The binder covers a patch of acylphosphatase from Collinsella where a glycine-containing loop runs into a helix, beside a second helix and loop rich in aromatic side chains. The binder is an antibody Fv.

Target sequence: MTPQTCVDEILSAGSTEDIIRVHVLFCGPVQGVGFRWNMQSFAEEAGVAGWVKNLPDGATVEAELEGTRIAVAQLIARMDAHYEQFDAWFPSRFEVGSWREVSLQHDTSFTVRR

Starting design: VH: QVQLQESGPGLVKPSETLSLTCTVSGFSLTNYFNHWVRQAPGKGLEWLGVILRDGSIIYNTPFTSRLTISVDTSKNQFSLKLSSVTAADTAVYYCARMYDRIIDHWGQGTLVTVSS VL: EIVLTQSPDFQSVTPKEKVTITCRASQSVENYFHWYQQKPDQSPKLLIKHATALESGIPSRFSGSGSGTDFTLTINSLEAEDAATYYCQQVFSAPVTFGQGTKLEIK

Predicted complex (target, then binder):
């Protein structure tokens, strides 16, 4: 699905003020280009906690994002907007392979995992 | 162990072609962005170009007419050729690996002197 | 091309003192910005990645700060082994560019 479709689905699933945690798979040229580091920076600014890591397939980034529904959705939208323009390091846009709500972990920070 | 090693002639005559090879081990070239950088004696670092993961190449603008970068993934090697060299091309030449927009490993460097 | 301007070009410093090196980018590079240390006859060594994150194996006396256009490398208690040339680097866009370098010497 497109990132915009993912954002719309998350927002329609409940109240913007709800504290949620989502599991998300990001697909495309998302490994080795600074994607995880950008997500950490944007998550810290948005007050979103959780983690992000590369999957062994070389093409998928897995994340868990915990915060208000609006902050989680806005983080994904901001990632999409940041990668809208192609550059030397990021030759195509990314997609969302899947997302689902998961149980809260009460994380207080956002970490890049190996 | 991640390693990069530059090799090639240390002395090149003016107007000839400088040719270097970087041999890598401990990683697959196609999963990384691989760079050439040089440093004239007593001077700063000068970026020459990069091989993107799709095999395309970006050259630093001053070098576009003289510089060729190539890759041989079957040998875990990438190479540099600089034509029509002058004394200004005397430098230590480094190959380097980039991941997440970080150059995290450098070769030891090889000095190439351009002298008649 | 994004120009990185370091300050100072050269500094003679006493051990145990705090050292601050600055780097200014001609346009925003966000956090696609790194610091390297280079000792004589050696290749550059990564110190700080993404402006603020300490590379594994680098002593905690090194720290980085800043984002966008203004960046700082700090050595909180200088040791003799820190005598080297320090370079900032951006990889926000190609061409990749480096600062002109800051040489630190021990008094």
């Amino acid at each position: 699905m497109t990132p915009q479709t993912c954002v719309d689905e998350i927002l329609s699933a409940g109240s913007t003020e709800d504290i949620i945690r989502v599991h998300v798979l990001f697909c495309g040229p998302v490994q080795g280009v600074g994607f995880r580091w950008n997500m950490q920076s944007f998550a810290e600014e948005a007050g979103v906690a959780g983690w992000v890591k590369n999957l062994p397939d070389g093409a998928t980034v897995e994340a868990e994002l915990e915060g208000t529904r609006i902050a989680v959705a806005q983080l994904i939208a901001r990632m999409d907007a940041h990668y809208e323009q192609f550059d030397a390091w990021f030759p195509s846009r990314f997609e969302v392979g899947s997302w689902r709500e998961v149980s809260l972990q009460h994380d207080t920070s956002f970490t890049v995992r190996r | 162990q991640v390693q990069l090693q530059e090799s090639g002639p240390g002395l090149v005559k003016p107007s000839e072609t400088l040719s270097l090879t970087c041999t890598v081990s401990g990683f697959s070239l196609t999963n990384y962005f691989n760079h050439w950088v040089r440093q004239a004696p007593g001077k700063g670092l000068e970026w020459l170009g990069v091989i993107l993961r799709d095999g395309s190449i970006i050259y630093n603008t001053p070098f576009t007419s003289r510089l060729t970068i190539s890759v041989d993934t079957s040998k875990n090697q990438f190479s540099l050729k600089l034509s029509s060299v002058t004394a200004a091309d005397t430098a230590v030449y480094y190959c380097a690996r980039m991941y997440d927009r970080i150059i995290d490993h450098w070769g030891q460097g090889t000095l190439v002197t351009v002298s008649s | 091309e994004i120009v990185l301007t370091q300050s100072p070009d050269f500094q003679s410093v006493t051990p145990k003192e705090k050292v601050t090196i600055t780097c200014r980018a001609s346009q925003s590079v966000e956090n696609y910005f790194h610091w390297y240390q280079q000792k004589p006859d050696q290749s550059p060594k990564l110190l700080i990645k993404h402006a603020t994150a300490l590379e594994s194996g680098i002593p905690s006396r090194f720290s980085g700060s800043g984002s966008g256009t203004d960046f700082t490398l700090t050595i909180n208690s200088l040791e003799a082994e820190d005598a080297a040339t320090y370079y900032c680097q951006q990889v926000f866009s190609a061409p990749v560019t480096f600062g002109q370098g800051t040489k630190l010497e021990i008094k």

Binder residues carry H: for the heavy chain or L: for the light chain, target residues have no prefix, and numbering is sequential along each chain. All structures and binding outcomes here are computed predictions, not measurements.

Do H:Y99R and L:F92Y leave the design binding better or worse than the starting design, our first incumbent? Far worse, by prediction. In CDR-H3, H:Tyr99 rests against Gly32 and hydrogen-bonds to Asn54, while L:Phe92 in CDR-L3 only grazes Asp87 and Trp89. The variant cannot be placed reliably on the target, so its contacts are unknown. The tyrosine has more to lose, but either change could be responsible.

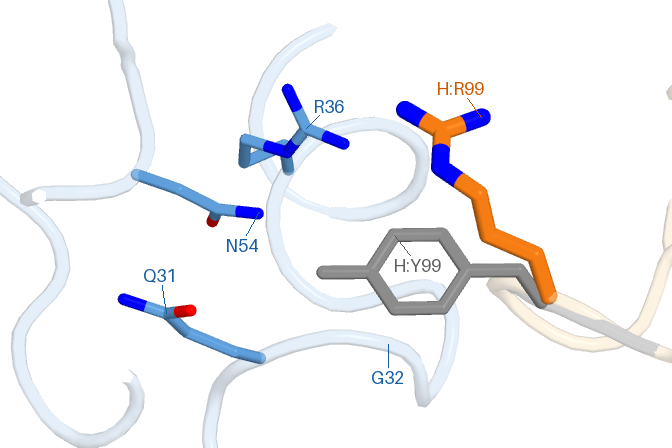
H:Y99R is overlaid on the incumbent's pose near Gln31, Gly32, Arg36 and Asn54, with the old side chain gray, the new one orange and target residues blue. Here and below, any dashes link polar atoms that lie close in one sampled model; the text goes by what most predictions agree on, which may be fewer bonds.

Does a variant with H:L52Y and H:D100R bind more tightly than the incumbent? No, it is predicted to bind far less tightly. H:Leu52 in CDR-H2 lies against Ala88 and Trp89. H:Asp100 in CDR-H3 hydrogen-bonds to the backbone of Gly32, Val33 and Gly34, touches Trp37 and forms a salt bridge with Arg36. No dependable pose emerges, plausibly because arginine brings a long, positive side chain to a site suited to a short, negative one.

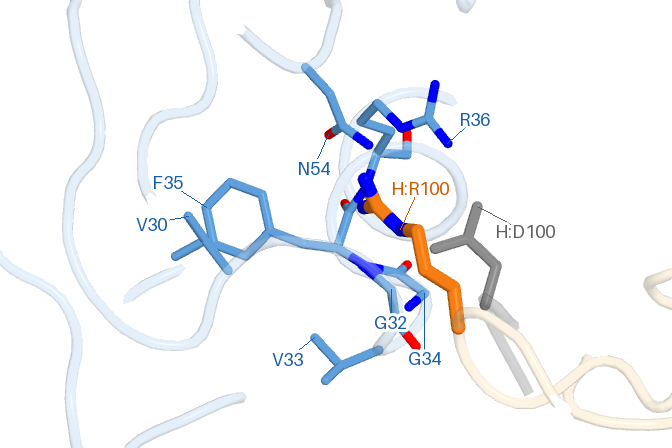
H:D100R is superimposed on the incumbent's pose beside Gly32, Val33, Gly34 and Arg36.

What do H:R53T and L:Y32R mean for target engagement? Much weaker engagement is expected. H:Arg53 in CDR-H2 hydrogen-bonds to the Gln31 backbone, and L:Tyr32 in CDR-L1 hydrogen-bonds to Asn38 while leaning on it and His82. The variant's placement is uncertain. Threonine may be too short to reach, and arginine may be a poor substitute for an aromatic ring.

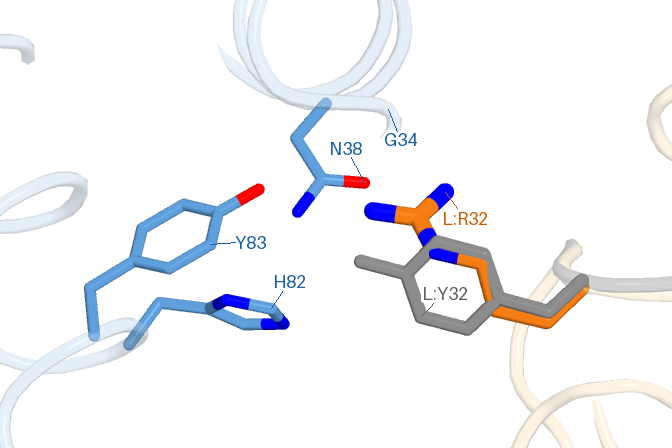
L:Y32R is overlaid on the incumbent's pose near Asn38, His82 and Tyr83.

Is binding better or worse with H:D100T and L:A94L? It is predicted to be far worse. L:Ala94 in CDR-L3 touches Trp89, and leucine would need more room there. Threonine lacks the charge that pairs H:Asp100 with Arg36. Without a trustworthy structure, this round cannot say which difference matters.

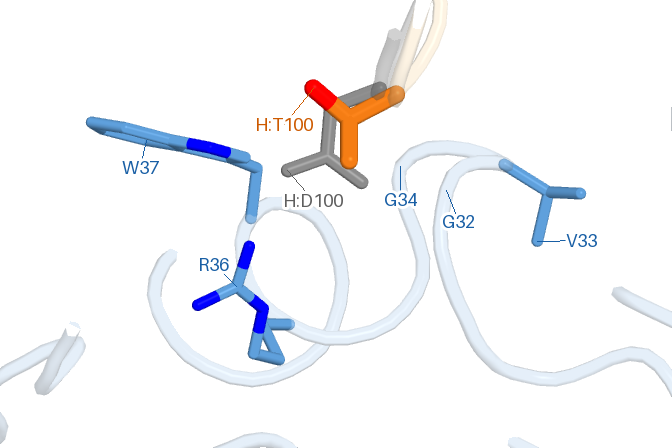
H:D100T is laid onto the incumbent's pose beside Gly32, Gly34, Arg36 and Trp37.

Do H:Y99S and L:E30T tighten binding? No, the expected binding is much looser, with no well-defined pose. Serine probably cannot span the distance that H:Tyr99 covers to reach Asn54. In CDR-L1, threonine might likewise fall short of His82, the hydrogen-bond partner of L:Glu30.

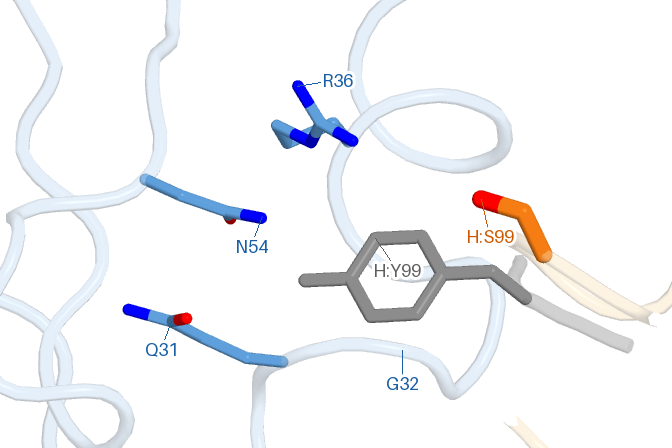
H:Y99S is shown with Gln31, Gly32, Arg36 and Asn54.

How does engagement respond to H:D100T with L:Y32T? It is predicted to weaken greatly. The changes remove both the carboxylate facing Arg36 and the ring lying against Asn38 and His82. A small, neutral threonine seems unable to do either job, although the variant's pose is too uncertain to confirm this.

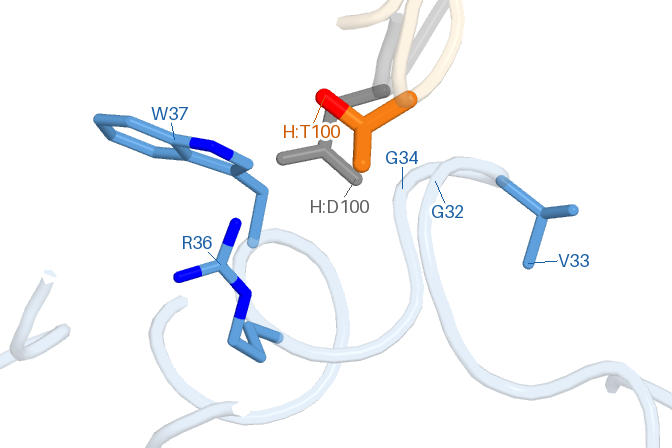
H:D100T appears on the incumbent's pose with Val33, Gly34, Arg36 and Trp37.

With L:N31R and L:A94P, does the design bind the target better or worse than the incumbent? Better, by prediction, and both carry forward in a new incumbent. In CDR-L1, L:Asn31 only brushes Trp37, Asn38 and Ser41, whereas the longer arginine lies against Ser41, hydrogen-bonds to it and forms a salt bridge with Glu45. L:Pro94 keeps alanine's contact with Trp89 and adds Ala88. Either gain could outweigh the losses elsewhere: H:Ile58 eases away from Ala88, and His82 loses its hydrogen bond with L:Glu30 and its packing with L:Tyr32.

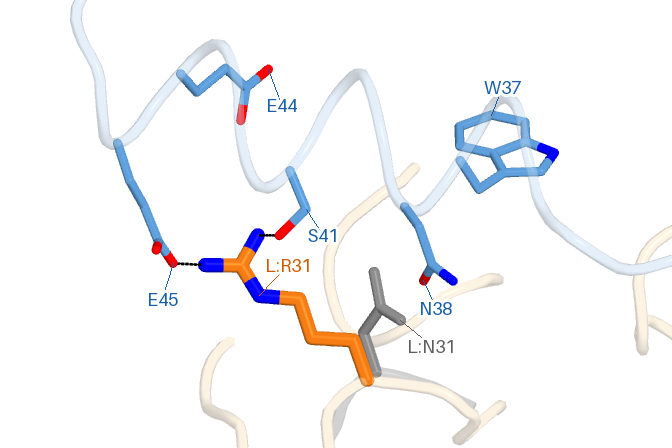
L:N31R is shown with Trp37, Asn38, Ser41 and Glu45.

Does adding H:R53Q and H:D100T give a tighter binder than this incumbent? No, modelled binding is far weaker, and no reliable complex results. Glutamine could in principle still donate a hydrogen bond to the Gln31 backbone, but it is shorter than arginine. Threonine again removes the charge facing Arg36, a likely contributor.

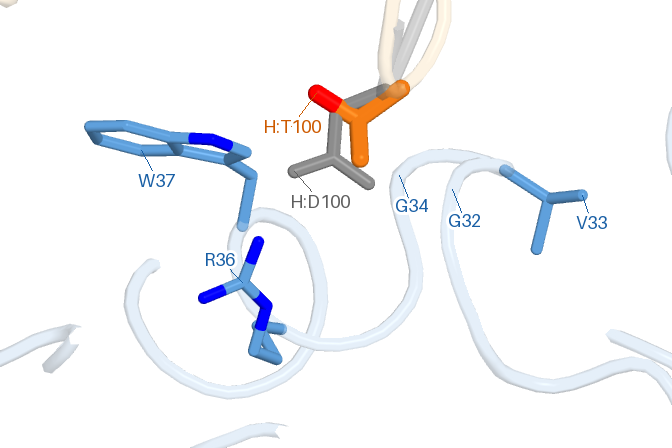
H:D100T is superimposed on the incumbent's pose near Gly32, Val33, Arg36 and Trp37.

What follows for engagement from H:D100V and L:H50I? A steep drop is predicted. Valine's side chain can form neither the aspartate's hydrogen bonds nor its salt bridge. In CDR-L2, isoleucine replaces the flat L:His50 ring that rests on Trp37. The variant has no convincing placement, so how either newcomer sits is unknown.

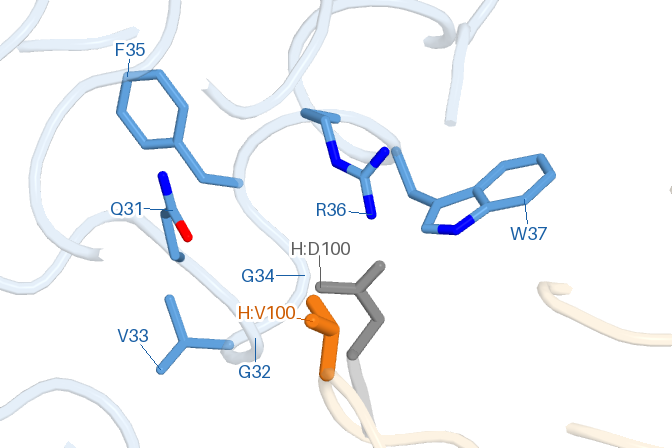
H:D100V is overlaid on the incumbent's pose along the target stretch from Gln31 to Trp37.

Is the design better or worse off with H:R53K and L:R31N? Far worse in predicted binding. Lysine preserves the hydrogen bond to the Gln31 backbone. The restored L:Asn31 gives up Ser41 and the Glu45 salt bridge, and merely skims Asn38. The contacts point toward the light-chain reversal, though a cost from lysine cannot be excluded.

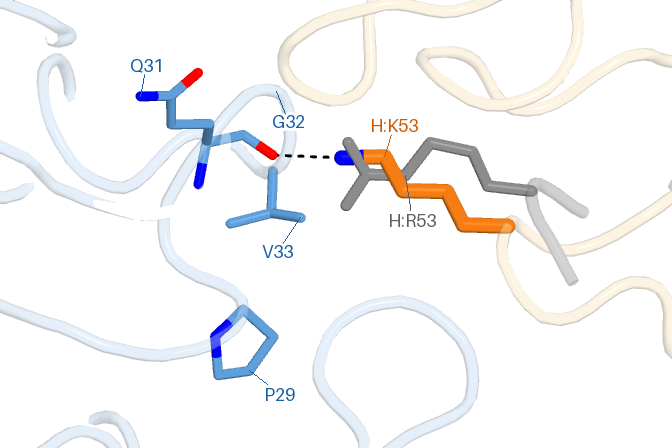
H:R53K is shown with Pro29, Gln31, Gly32 and Val33.

Does the H:L52Y and H:D100H variant hold the target more tightly? No, far less tightly in the prediction, which leaves its pose unresolved. Histidine can form hydrogen bonds, but it is bulkier than aspartate and offers Arg36 no negative charge. Tyrosine may also crowd Trp89 where H:Leu52 now fits.

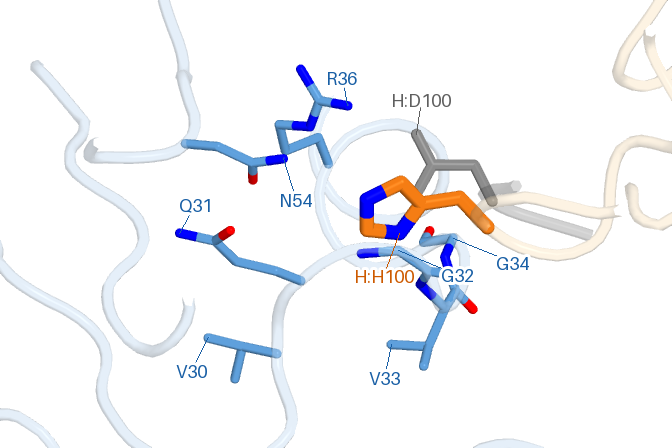
H:D100H is laid onto the incumbent's pose near Gly32, Gly34, Arg36 and Asn54.

What happens to engagement with H:D54N and H:R101F? It is predicted to strengthen, and the pair joins the incumbent. In CDR-H3, H:Arg101 forms a salt bridge with Asp87 and touches Trp89. Phenylalanine gives up that bridge and nestles among Val33, Phe86, Trp89 and Phe90, a hydrophobic cluster well suited to an aromatic ring. Neither H:Asp54 nor H:Asn54 in CDR-H2 makes a lasting target contact, so phenylalanine is the likelier cause, though it is not tested alone.

Elsewhere, H:His35 meets Trp89, and hydrogen bonds appear from H:Asp100 to Trp37 and from L:Glu30 to Gln85. L:Arg31 loses its salt bridge with Glu45, suggesting that this bridge is dispensable here.

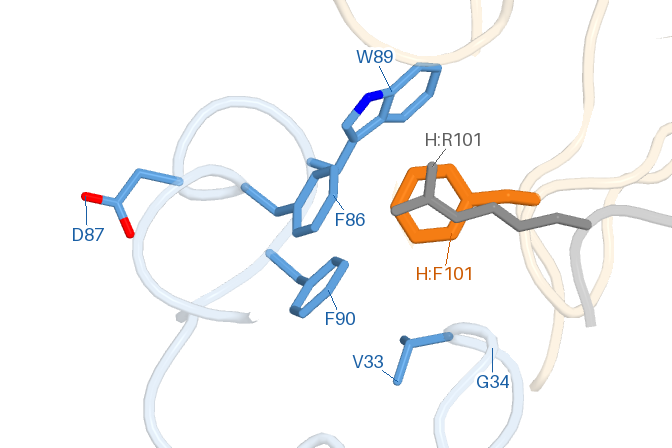
H:R101F is shown with Val33, Phe86, Asp87, Trp89 and Phe90.

Do H:I58A and H:D100Y improve binding or worsen it? They worsen it greatly in the prediction, leaving no credible pose. H:Ile58 in CDR-H2 hardly reaches Ala88, so trimming it should cost little directly. The stronger suspect is the large, neutral tyrosine, which replaces an aspartate fitted closely against Gly32, Gly34, Arg36 and Trp37.

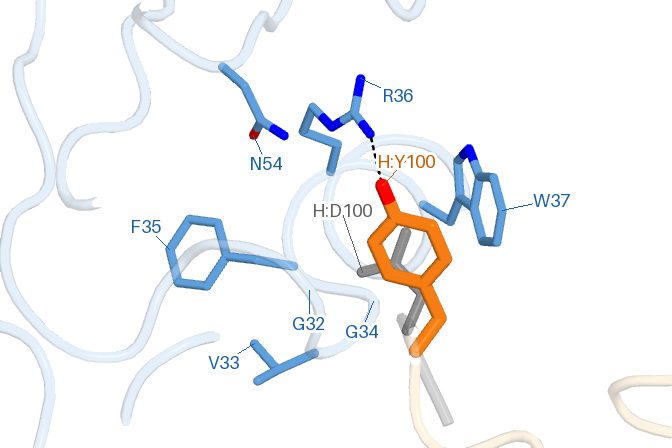
H:D100Y is shown with Gly32, Gly34, Arg36, Trp37 and Asn54.

Is binding tighter with L:E30Q and L:Y32W? No, it is computed to be much weaker. In the incumbent, L:Tyr32 hydrogen-bonds to Asn38 and His82 and lies against His82 and Phe86. Tryptophan keeps a bond to Asn38 but settles against Gly34 and Asn38 instead. L:Gln30 loses glutamate's bond to Gln85 and only grazes His82. L:Ala53 gains contact with Trp37, while the H:His35 contact with Trp89 and the H:Asp100 bond to Trp37 disappear. A loosened hold on the helix bearing His82 may explain the drop.

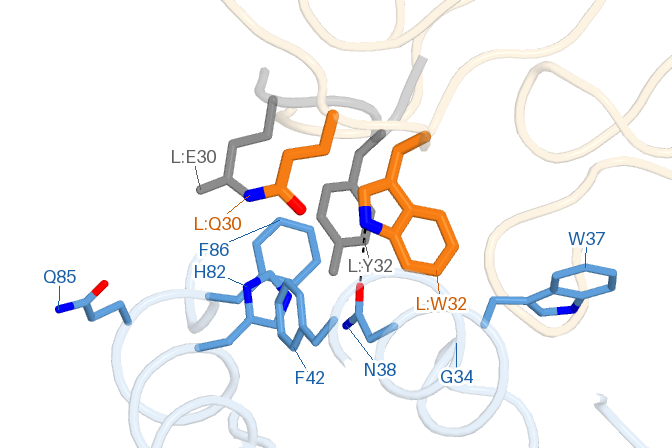
L:Y32W and L:E30Q are shown with Gly34, Asn38, His82, Gln85 and Phe86.

What do L:R31S and L:Y32S do to engagement? They are expected to weaken it sharply. Neither serine keeps a steady contact with the target, and L:Glu30 loses its bond to Gln85. Since L:Arg31 by now only brushes Ser41, the larger cost is likely the tyrosine's hold on Asn38, His82 and Phe86.

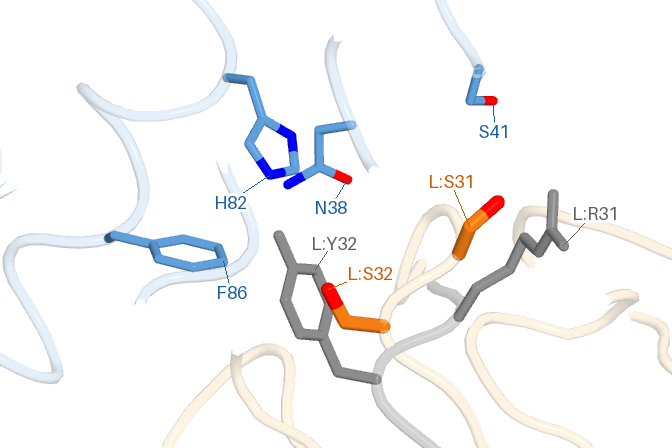
L:Y32S and L:R31S are shown with Asn38, Ser41, His82 and Phe86.

Do L:S93N and L:P94L leave the design a better or a worse binder? Better, as modelled, and both are kept. In CDR-L3, L:Ser93 skims Trp89, while asparagine makes no lasting contact. Leucine retains proline's contact with Trp89 but not with Ala88. The H:His35 contact with Trp89 also goes, as do the hydrogen bonds from H:Asp100 to Trp37 and L:Glu30 to Gln85. These contacts do not explain the gain. Leucine's acceptance here does suggest that H:D100T is the main liability when paired with L:A94L.

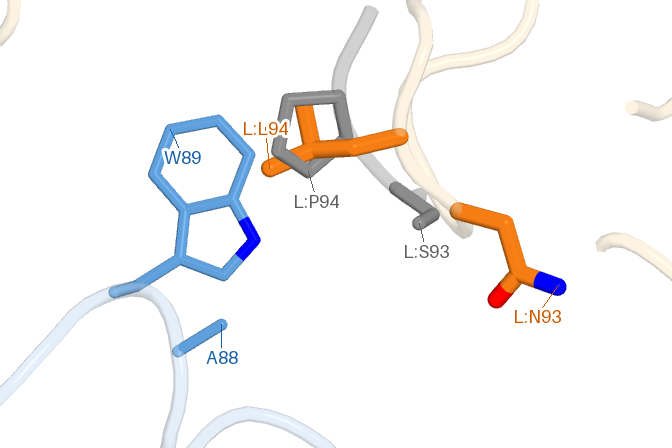
L:P94L and L:S93N are shown with Ala88 and Trp89.

This incumbent is the best design overall, with far better predicted binding than the start and a confidently modelled interface. It differs from the start by H:D54N, H:R101F, L:N31R, L:S93N and L:A94L.

Final design: VH: QVQLQESGPGLVKPSETLSLTCTVSGFSLTNYFNHWVRQAPGKGLEWLGVILRNGSIIYNTPFTSRLTISVDTSKNQFSLKLSSVTAADTAVYYCARMYDFIIDHWGQGTLVTVSS VL: EIVLTQSPDFQSVTPKEKVTITCRASQSVERYFHWYQQKPDQSPKLLIKHATALESGIPSRFSGSGSGTDFTLTINSLEAEDAATYYCQQVFNLPVTFGQGTKLEIK

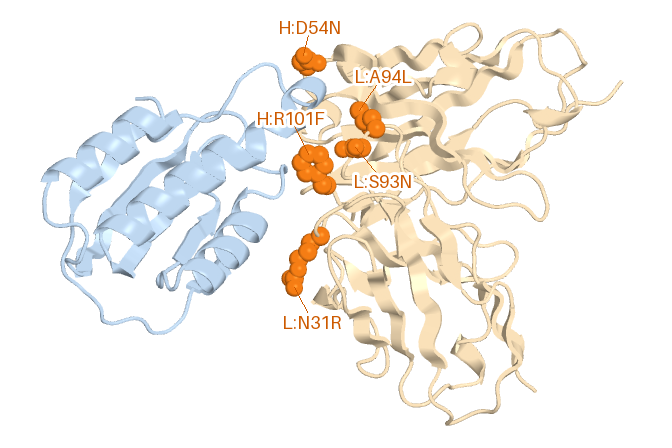
The whole final complex shows the target in pale blue and the binder in pale orange, with side chains that differ from the start as orange spheres.

The predictions favor a binder that pairs a polar anchor with hydrophobic packing in CDR-H3. The anchor is H:Asp100, short and acidic, against Arg36 and the backbone from Gly32 to Gly34. Next to it, aromatic H:Phe101 fits among Val33, Phe86, Trp89 and Phe90, while nonpolar H:Phe33, H:Leu52, H:Met98 and L:Leu94 surround Trp89. Rings bearing a hydroxyl are favored at H:Tyr99, facing Gly32 and Asn54, and at L:Tyr32, facing Asn38, His82 and Phe86. H:Arg53 supplies a long hydrogen-bond donor to the Gln31 backbone, L:Phe92 covers Gln85 and Phe86, and L:Lys49, L:His50 and L:Ala53 meet Trp37.

The predictions argue against replacing H:Asp100 with a neutral, bulky or positive residue, exchanging either tyrosine, or shortening H:Arg53. They leave more latitude at L:Leu94, where alanine, proline and leucine all reach Trp89. Because every round pairs two changes, each of these single-position preferences remains an inference.